A tyrosine on one helix of the target, an SDR family oxidoreductase from Actinomycetota, is the landmark of this site. The starting design, an 86-residue minibinder, gathers nonpolar side chains around its ring.

Target sequence: MPRLSGRTALVTGGGQGVGRGIALALAAEGAAVVITGRTEGTLKDTAEEITARGGRAHTVVGDVGERADVDRMVAETVREFGGLDVLVNNAQASVQRRLEQTSYDDVELAYRTGPLATFHAMQSALPHLRARRGSVVNLGSSAAVQGEVGFASYAMAKEAIRGLTRVAAREWGVYGIRVNAVCPAALSPAAQAYFTDHPEKAEQVLAGIPLGRMGDPETDIGRAVAALVSDDMAYLTGATLMLEGGRTLLG

Starting binder: SKSKRFNLDSGLEIEAKLLGKDGDYYKVRITNVDYKEDVLVAILKRTKDGIKIIEVLENKFSEGMFFSIIDLIYGKPKAVAKLFNQ

Folding the sequences together gives this model.
């Protein structure tokens, strides 16, 4: 039984990686999916895959750092599919730089595309989510939780998102809206190729992952998000879920 | 020796310097433009399908930065190959 039949989802950054995996998994559960991003080609590739699998997809090219683009993404979702049940704030831009070298512009970029974009998308989507008693999934990161080197501005941004998630969960509960964060770990195609070439390095990484395997954007991350936004998780709000096979424990 | 700068999708800026060549094998040194102590020395191989890392001789980059470099080398082989052709 498709758990998201009759629902509409908006996934930012849905053209590749984790966002693509989430979009595919939501569509596989019967949701109509709007995917957004800056690169039209990857959005079209993801939408075509959804359609080839018998799902419904629509693409919106835009930059989450631009408030008008975010408003348009929400408006086009409602126009195309009649409403909005699931908002996934996956898009994020940042710069890898050591803290000593991190500029105010680096922090501004991470904030504009991360927590500020998430904040604006949530406000823009609220009337529609309220009408549908919908769900929000925001993206955190273990790099922020663990303080990974080179991730200062990103860590500031991702922890701000977790703070926003908790406040929104408490305030929007009266509307029946659930708000949660996920922290995913999944391999890029390039990283998969590297580890295929270097099985001894793959073994070293797997030793640090209790579930003994590297994550997949669709089956490990996307399916978890689909479950999270379904009625099966109706009592879960304000949580941060580590989707890393046990590699990083929040606490 | 020849060198090129790359702006990685992660926002990391590196400089790659060709240290030597032996057939299809290339010894390179990659440094973080903003932090010179971040150094990777590796043997790369040009193949018909792209470029592979054969051996990492030294790596001072953090794990996340190293994965960004992997994404460059395996994901954008044509851009990396320009270092070899100069």
């Amino acid at each position: 039984m498709p758990r998201l039949s009759g629902r509409t989802a908006l996934v930012t950054g849905g053209g590749q990686g984790v966002g693509r995996g989430i979009a595919l998994a939501l569509a596989a559960e019967g949701a109509a999916v709007v995917i957004t991003g800056r690169t039209e080609g990857t959005l079209k590739d993801t939408a075509e895959e959804i359609t080839a699998r018998g799902g419904r997809a629509h693409t919106v090219v835009g930059d989450v750092g631009e408030r008008a683009d975010v408003d348009r993404m929400v408006a086009e979702t409602v126009r195309e599919f009649g409403g909005l049940d699931v908002l996934v704030n996956n898009a994020q831009a940042s710069v890898q730089r050591r803290l000593e070298q991190t500029s105010y512009d680096d922090v501004e970029l991470a904030y504009r595309t991360g927590p500020l974009a998430t904040f604006h998308a949530m406000q823009s989507a609220l009337p529609h989510l309220r009408a549908r008693r919908g769900s929000v999934v925001n993206l955190g990161s273990s790099a922020a939780v663990q303080g990974e080197v080179g991730f200062a501005s990103y860590a500031m941004a991702k922890e701000a998102i977790r703070g926003l998630t908790r406040v929104a969960a408490r305030e929007w509960g009266v509307y029946g809206i659930r708000v949660n964060a996920v922290c995913p770990a999944a391999l890029s195609p390039a990283a998969q190729a590297y580890f295929t070439d270097h099985p001894e390095k793959a073994e070293q990484v797997l030793a640090g992952i209790p579930l003994g395997r590297m994550g997949d954007p669709e089956t490990d991350i996307g399916r978890a998000v689909a479950a999270l936004v379904s009625d099966d998780m109706a009592y879960l709000t304000g949580a941060t879920l580590m989707l890393e096979g046990g590699r990083t424990l929040l606490g | 020796s020849k060198s090129k700068r790359f702006n990685l999708d992660s926002g990391l800026e590196i400089e790659a310097k060709l240290l030597g060549k032996d057939g299809d094998y290339y010894k390179v040194r990659i440094t973080n433009v903003d932090y010179k102590e971040d150094v990777l020395v590796a043997i790369l191989k040009r193949t018909k399908d792209g470029i592979k890392i054969i051996e990492v001789l030294e790596n001072k980059f953090s794990e996340g930065m190293f994965f960004s470099i992997i994404d460059l080398i395996y994901g954008k082989p044509k851009a990396v190959a320009k270092l070899f052709n100069q």

That tyrosine is target Y194, and binder I53, F66, I70 and Y74 lie against it. Nearby, target Q96 hydrogen-bonds with binder S10, G64 and S68. The structures and outcomes here are all predictions, with no affinity measurement behind them.

Every mutation is in the binder, and each variant is compared with the parent sequence, the best design up to that point.

## Variant 1

Y35→N with K52→Y scores far below the parent sequence. Loop residue 35 still rests on target R98, but on strand 5, Y52 only grazes target D197, where lysine made a salt bridge. Binder Y74 also loses its hydrogen bond to D197. Leaving that carboxylate without these partners may be costly, though the smaller side chain at 35 could contribute.

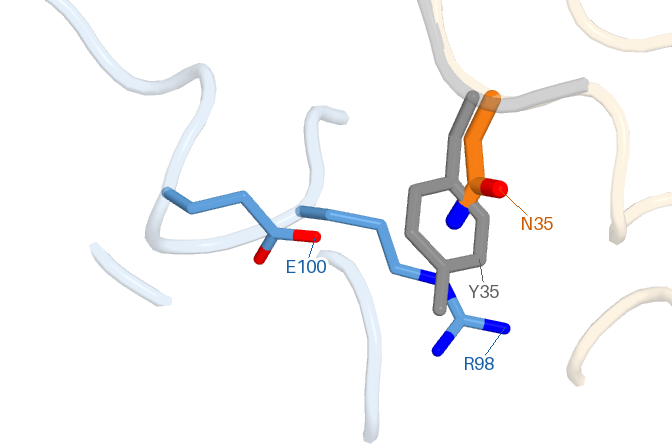
Y35→N near target R98 and E100, with the old side chain gray, the new one orange and target residues blue. These views use one predicted model apiece and draw its polar contacts as dashes; the description keeps to bonds found in a majority of the models.

## Variant 2

The calculation strongly disfavors V41→E with Y74→H. Residue 41, on strand 4, makes no lasting target contact in either form. On helix 1, histidine keeps target A190 and Y194 but loses A193 and the hydrogen bond to D197, plausibly because it is shorter than tyrosine. E41 might separately disturb the binder's fold.

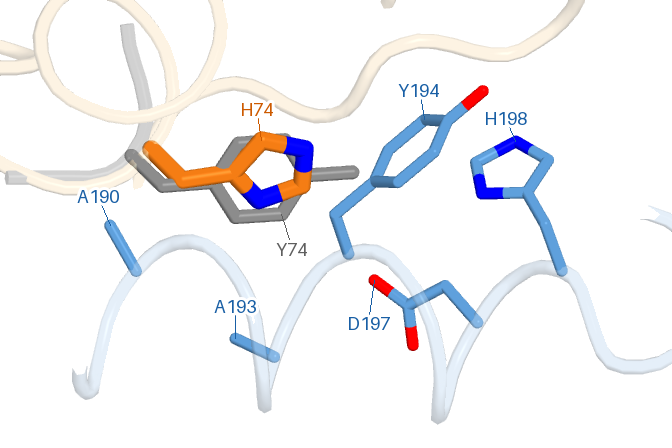
Y74→H beside target A190, A193, Y194 and D197.

## Variant 3

D71→F and Y74→V, both on helix 1, score far lower. The binder can no longer be placed reliably, so the new contacts are unknown. Phenylalanine cannot replace D71's hydrogen bond to target S188, and valine lacks both the ring and the hydroxyl of Y74.

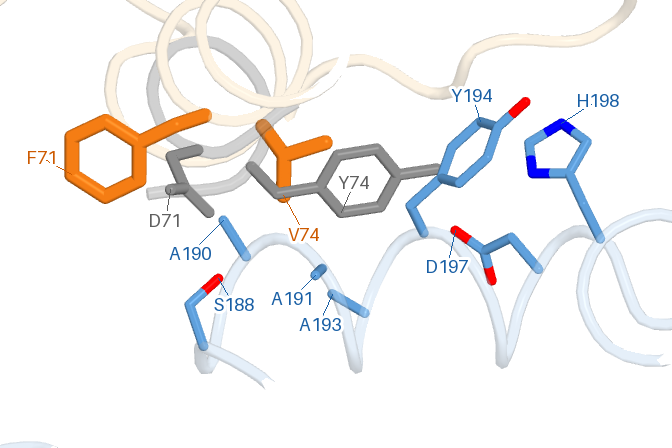
D71→F and Y74→V near target S188, A190, Y194 and D197.

## Variant 4

L12→N with E63→G is heavily disfavored. On strand 2, N12 turns a glancing contact into a hydrogen bond to the target Q96 backbone, and G63 removes a negative charge near target E148. Both look helpful, but binder S10 and G64 each lose a hydrogen bond to Q96, even as M65 gains one. Glycine may also loosen helix 1.

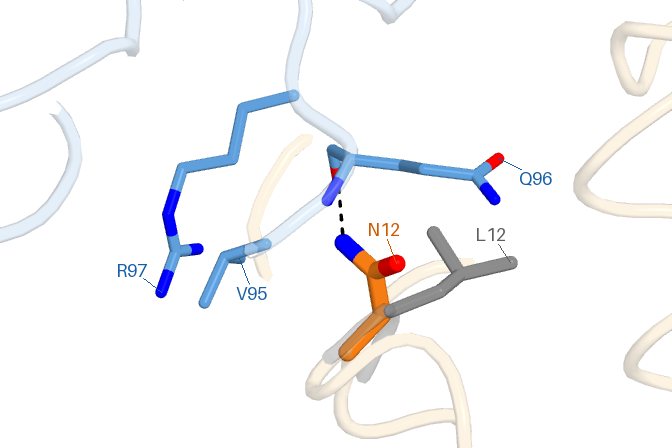
L12→N beside target V95, Q96 and R97.

## Variant 5

F67→L with N85→D scores about level with the parent sequence, which is retained. Leucine on helix 1 lies against target F195 as phenylalanine did, suggesting that this contact needs no aromatic ring. Loop residue 85 has no stable target contact before or after.

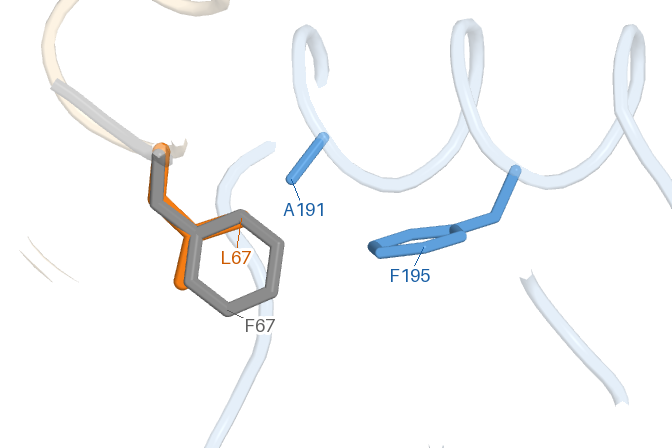
F67→L next to target A191 and F195.

## Variant 6

With D34→L and I70→Y, the design falls far below the parent sequence. Loop residue 34 trades a salt bridge with target R97 for contact with Q101. On helix 1, Y70 keeps target Y194 and adds A190, while binder G11, M65 and F67 also gain contacts. These gains leave the drop unexplained, although the larger ring may crowd the helix.

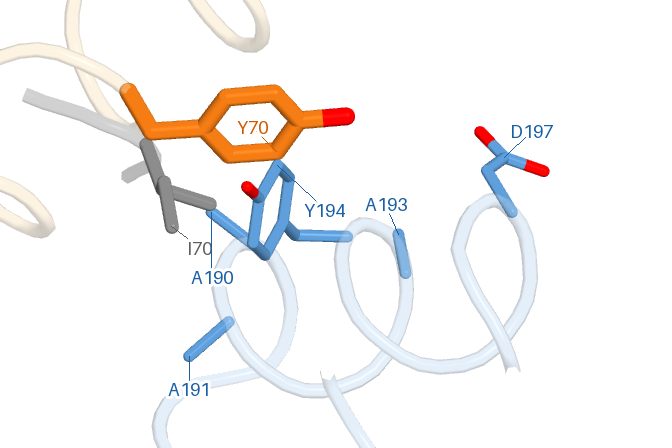
I70→Y near target A190, A193 and Y194.

## Variant 7

D34→G with F67→L is favored, and both pass into the parent sequence. G34 gives up the salt bridge with target R97 and hydrogen-bonds to Q101 through its backbone, while binder Y35 gains contact with target E100. Glycine's flexibility may let this loop settle closer. L67 again meets target F195. Variant 5 hints that this leucine is neutral, but neither mutation is tested alone.

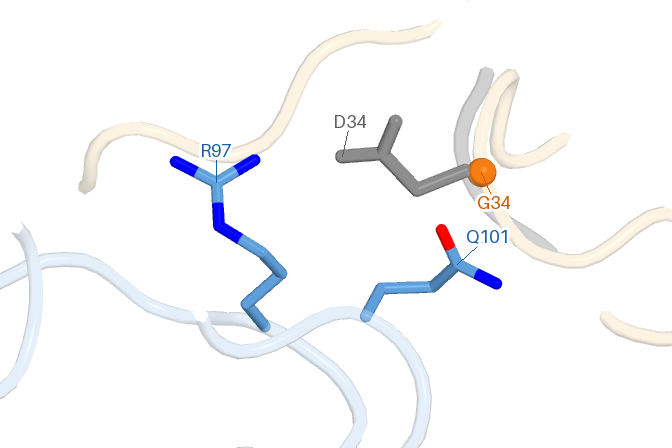
D34→G beside target R97 and Q101.

## Variant 8

V33→P with M65→Q scores below the new parent sequence. Loop residue 33 has no persistent target contact either way. On helix 1, M65 lies against target Q96, whereas the more polar glutamine only brushes it and the stretch from E148 to F151. Binder S10 and G64 lose backbone hydrogen bonds to Q96, which new contacts from L12 and G64 apparently do not offset.

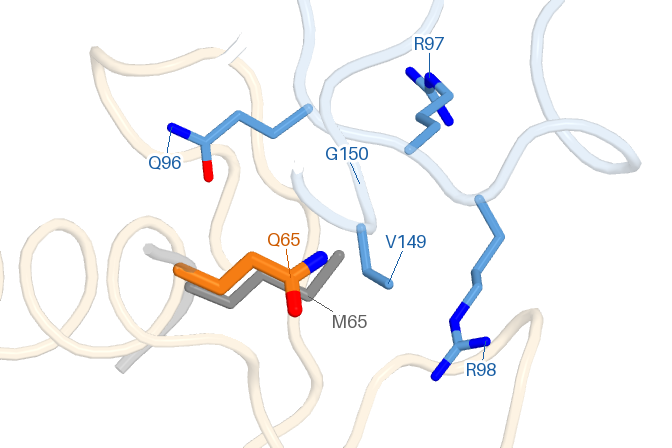
M65→Q near target Q96, R98, V149 and G150.

## Variant 9

The calculation puts K52→H with Y74→E far behind. H52 loses the salt bridge to target D197 and finds no other partner. E74 only skims target A190 and Y194, and it replaces a hydrogen-bond donor to D197 with a negative charge. As in variant 1, a large drop accompanies the loss of both bonds to this aspartate.

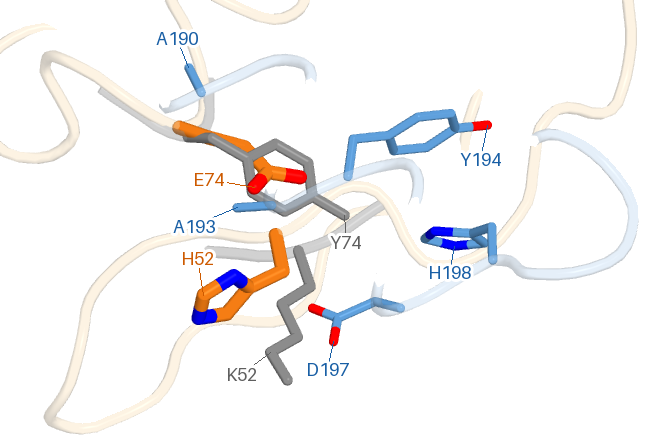
K52→H and Y74→E around target A190, Y194 and D197.

## Variant 10

V56→E with E63→F scores above the parent sequence, and both are carried forward. On strand 5, valine hardly reaches target Y194, while the longer glutamate hydrogen-bonds to it and forms a salt bridge with K201. On helix 1, residue 63 exchanges the salt bridge it has with target R247 in the parent sequence for nonpolar contact with F195 and V205. Both new side chains suit their surroundings, and either could account for the gain.

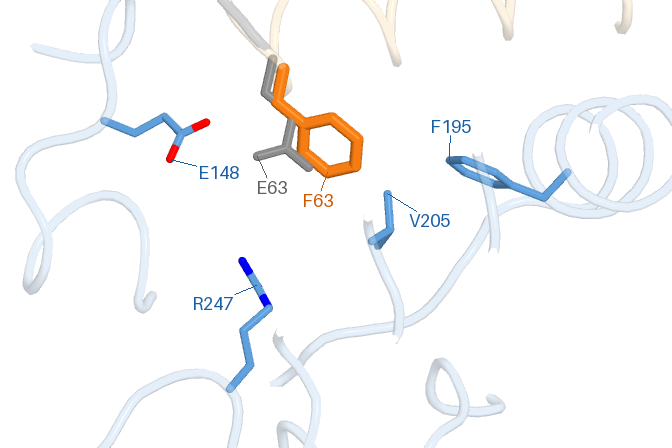
E63→F among target E148, F195, V205 and R247.

## Variant 11

K36→P with M65→Q is strongly disfavored. Loop residue 36 makes no steady contact in either form, and Q65, like methionine in this parent sequence, touches the target only lightly. Binder L12 and E56 gain contacts, but G64 again loses its hydrogen bond to target Q96. That loss, or a loop stiffened by proline, may explain the result.

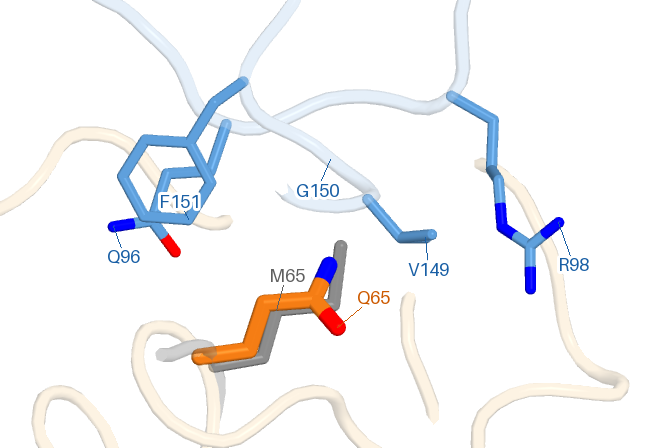
M65→Q beside target Q96, V149, G150 and F151.

## Variant 12

D38→P and L67→I together score far below the parent sequence. Proline removes the loop's salt bridge to target R98, while I67 keeps F195 and adds L187. The binder shifts, bringing its Y35 to target R97 and taking its S10 away from Q96. The missing salt bridge could be responsible, as could isoleucine, whose branching near the backbone suits a helix less well.

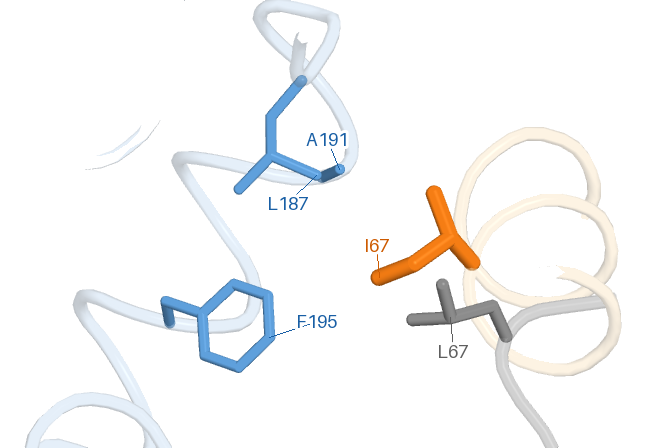
L67→I near target L187, A191 and F195.

## Variant 13

G64→R with M65→D, neighbors on helix 1, is disfavored by a wide margin. R64 hydrogen-bonds to target S142, lies against A143 and F151, and pairs with E148, but approaches the like-charged R247. D65 hydrogen-bonds to target Q96, yet residue 64's backbone bond there is gone. Binder S10 loses its backbone pairing with Q96 to G11, and Y35 leaves target E100. The new bonds seem not to repay this rearrangement.

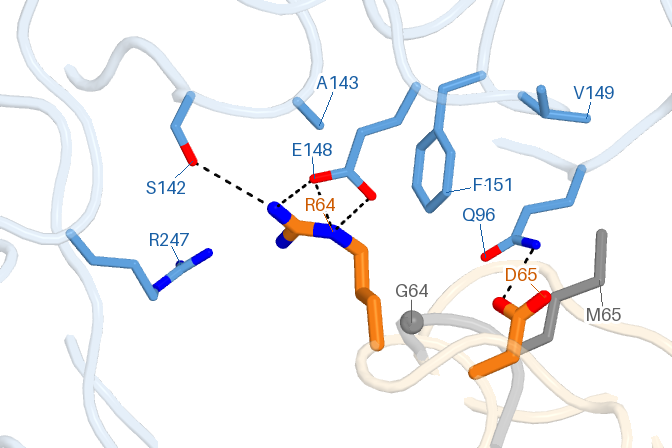
G64→R and M65→D near target Q96, S142, E148, F151 and R247.

## Variant 14

Y35→R with Y74→F scores much lower. R35 forms a salt bridge with target E100 but sits against the positive R98. F74 keeps target A190 and A193, loses Y194 and, lacking a hydroxyl, cannot hydrogen-bond to D197. Binder K52 and S62 also lose contacts. Repulsion and the missing hydroxyl are both plausible causes.

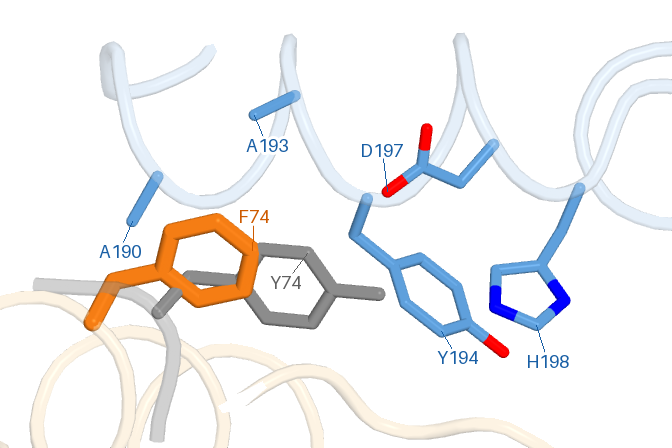
Y74→F beside target A190, A193, Y194 and D197.

## Variant 15

The calculation strongly disfavors F63→E with M65→Q. Restoring glutamate gives up target F195 and leaves only slight contact with V205, while Q65 merely grazes Q96. The binder moves, its S10 loses backbone pairing with target Q96, and its Y35 leaves E100. Since M65→Q appears in other low-scoring variants, this does not isolate the value of F63.

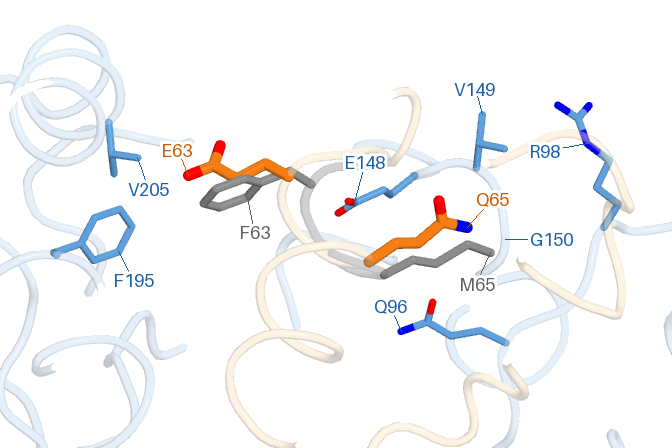
F63→E and M65→Q near target Q96, F195 and V205.

## What the target wants

The best design is variant 10, which carries D34→G, V56→E, E63→F and F67→L. It scores far above the starting design, and its interface is predicted with confidence.

Final binder: SKSKRFNLDSGLEIEAKLLGKDGDYYKVRITNVGYKEDVLVAILKRTKDGIKIIEELENKFSFGMFLSIIDLIYGKPKAVAKLFNQ

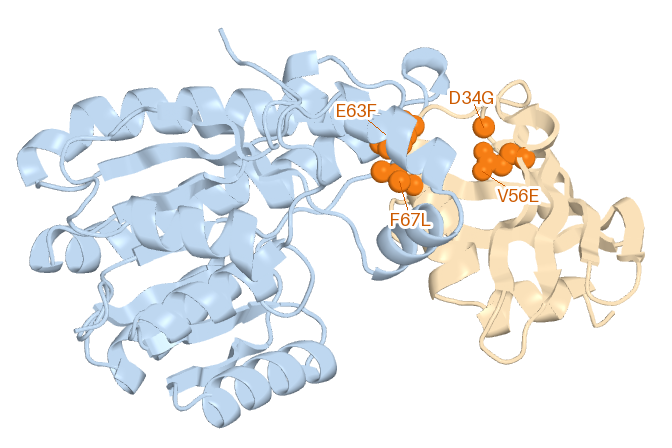
The final complex, with the target pale blue, the binder pale orange and side chains that differ from the start as orange spheres.

Because mutations come in pairs, preferences at single positions are inferences. The predictions favor nonpolar cover for target Y194 and F195: binder I53, F66 and I70 on the tyrosine, and F63 with leucine or phenylalanine at 67 on F195. Around this core, they favor matched polar partners: binder K52 and Y74 for target D197, E56 for Y194 and K201, and D71 for S188. Tyrosine at 74 supplies both a ring and a hydroxyl, and every variant replacing it scores far lower.

Along the target's Q96 loop, the calculation favors keeping the hydrogen bonds from binder S10, G64 and S68, with methionine at 65. Beside them it favors a flexible G34, an aromatic Y35 and an acidic D38 facing target R98. The predictions argue against stripping target D197 of its partners, placing like charges together, putting proline in the binder loop from 33 to 38, and adding contacts at the expense of the existing bonds to target Q96.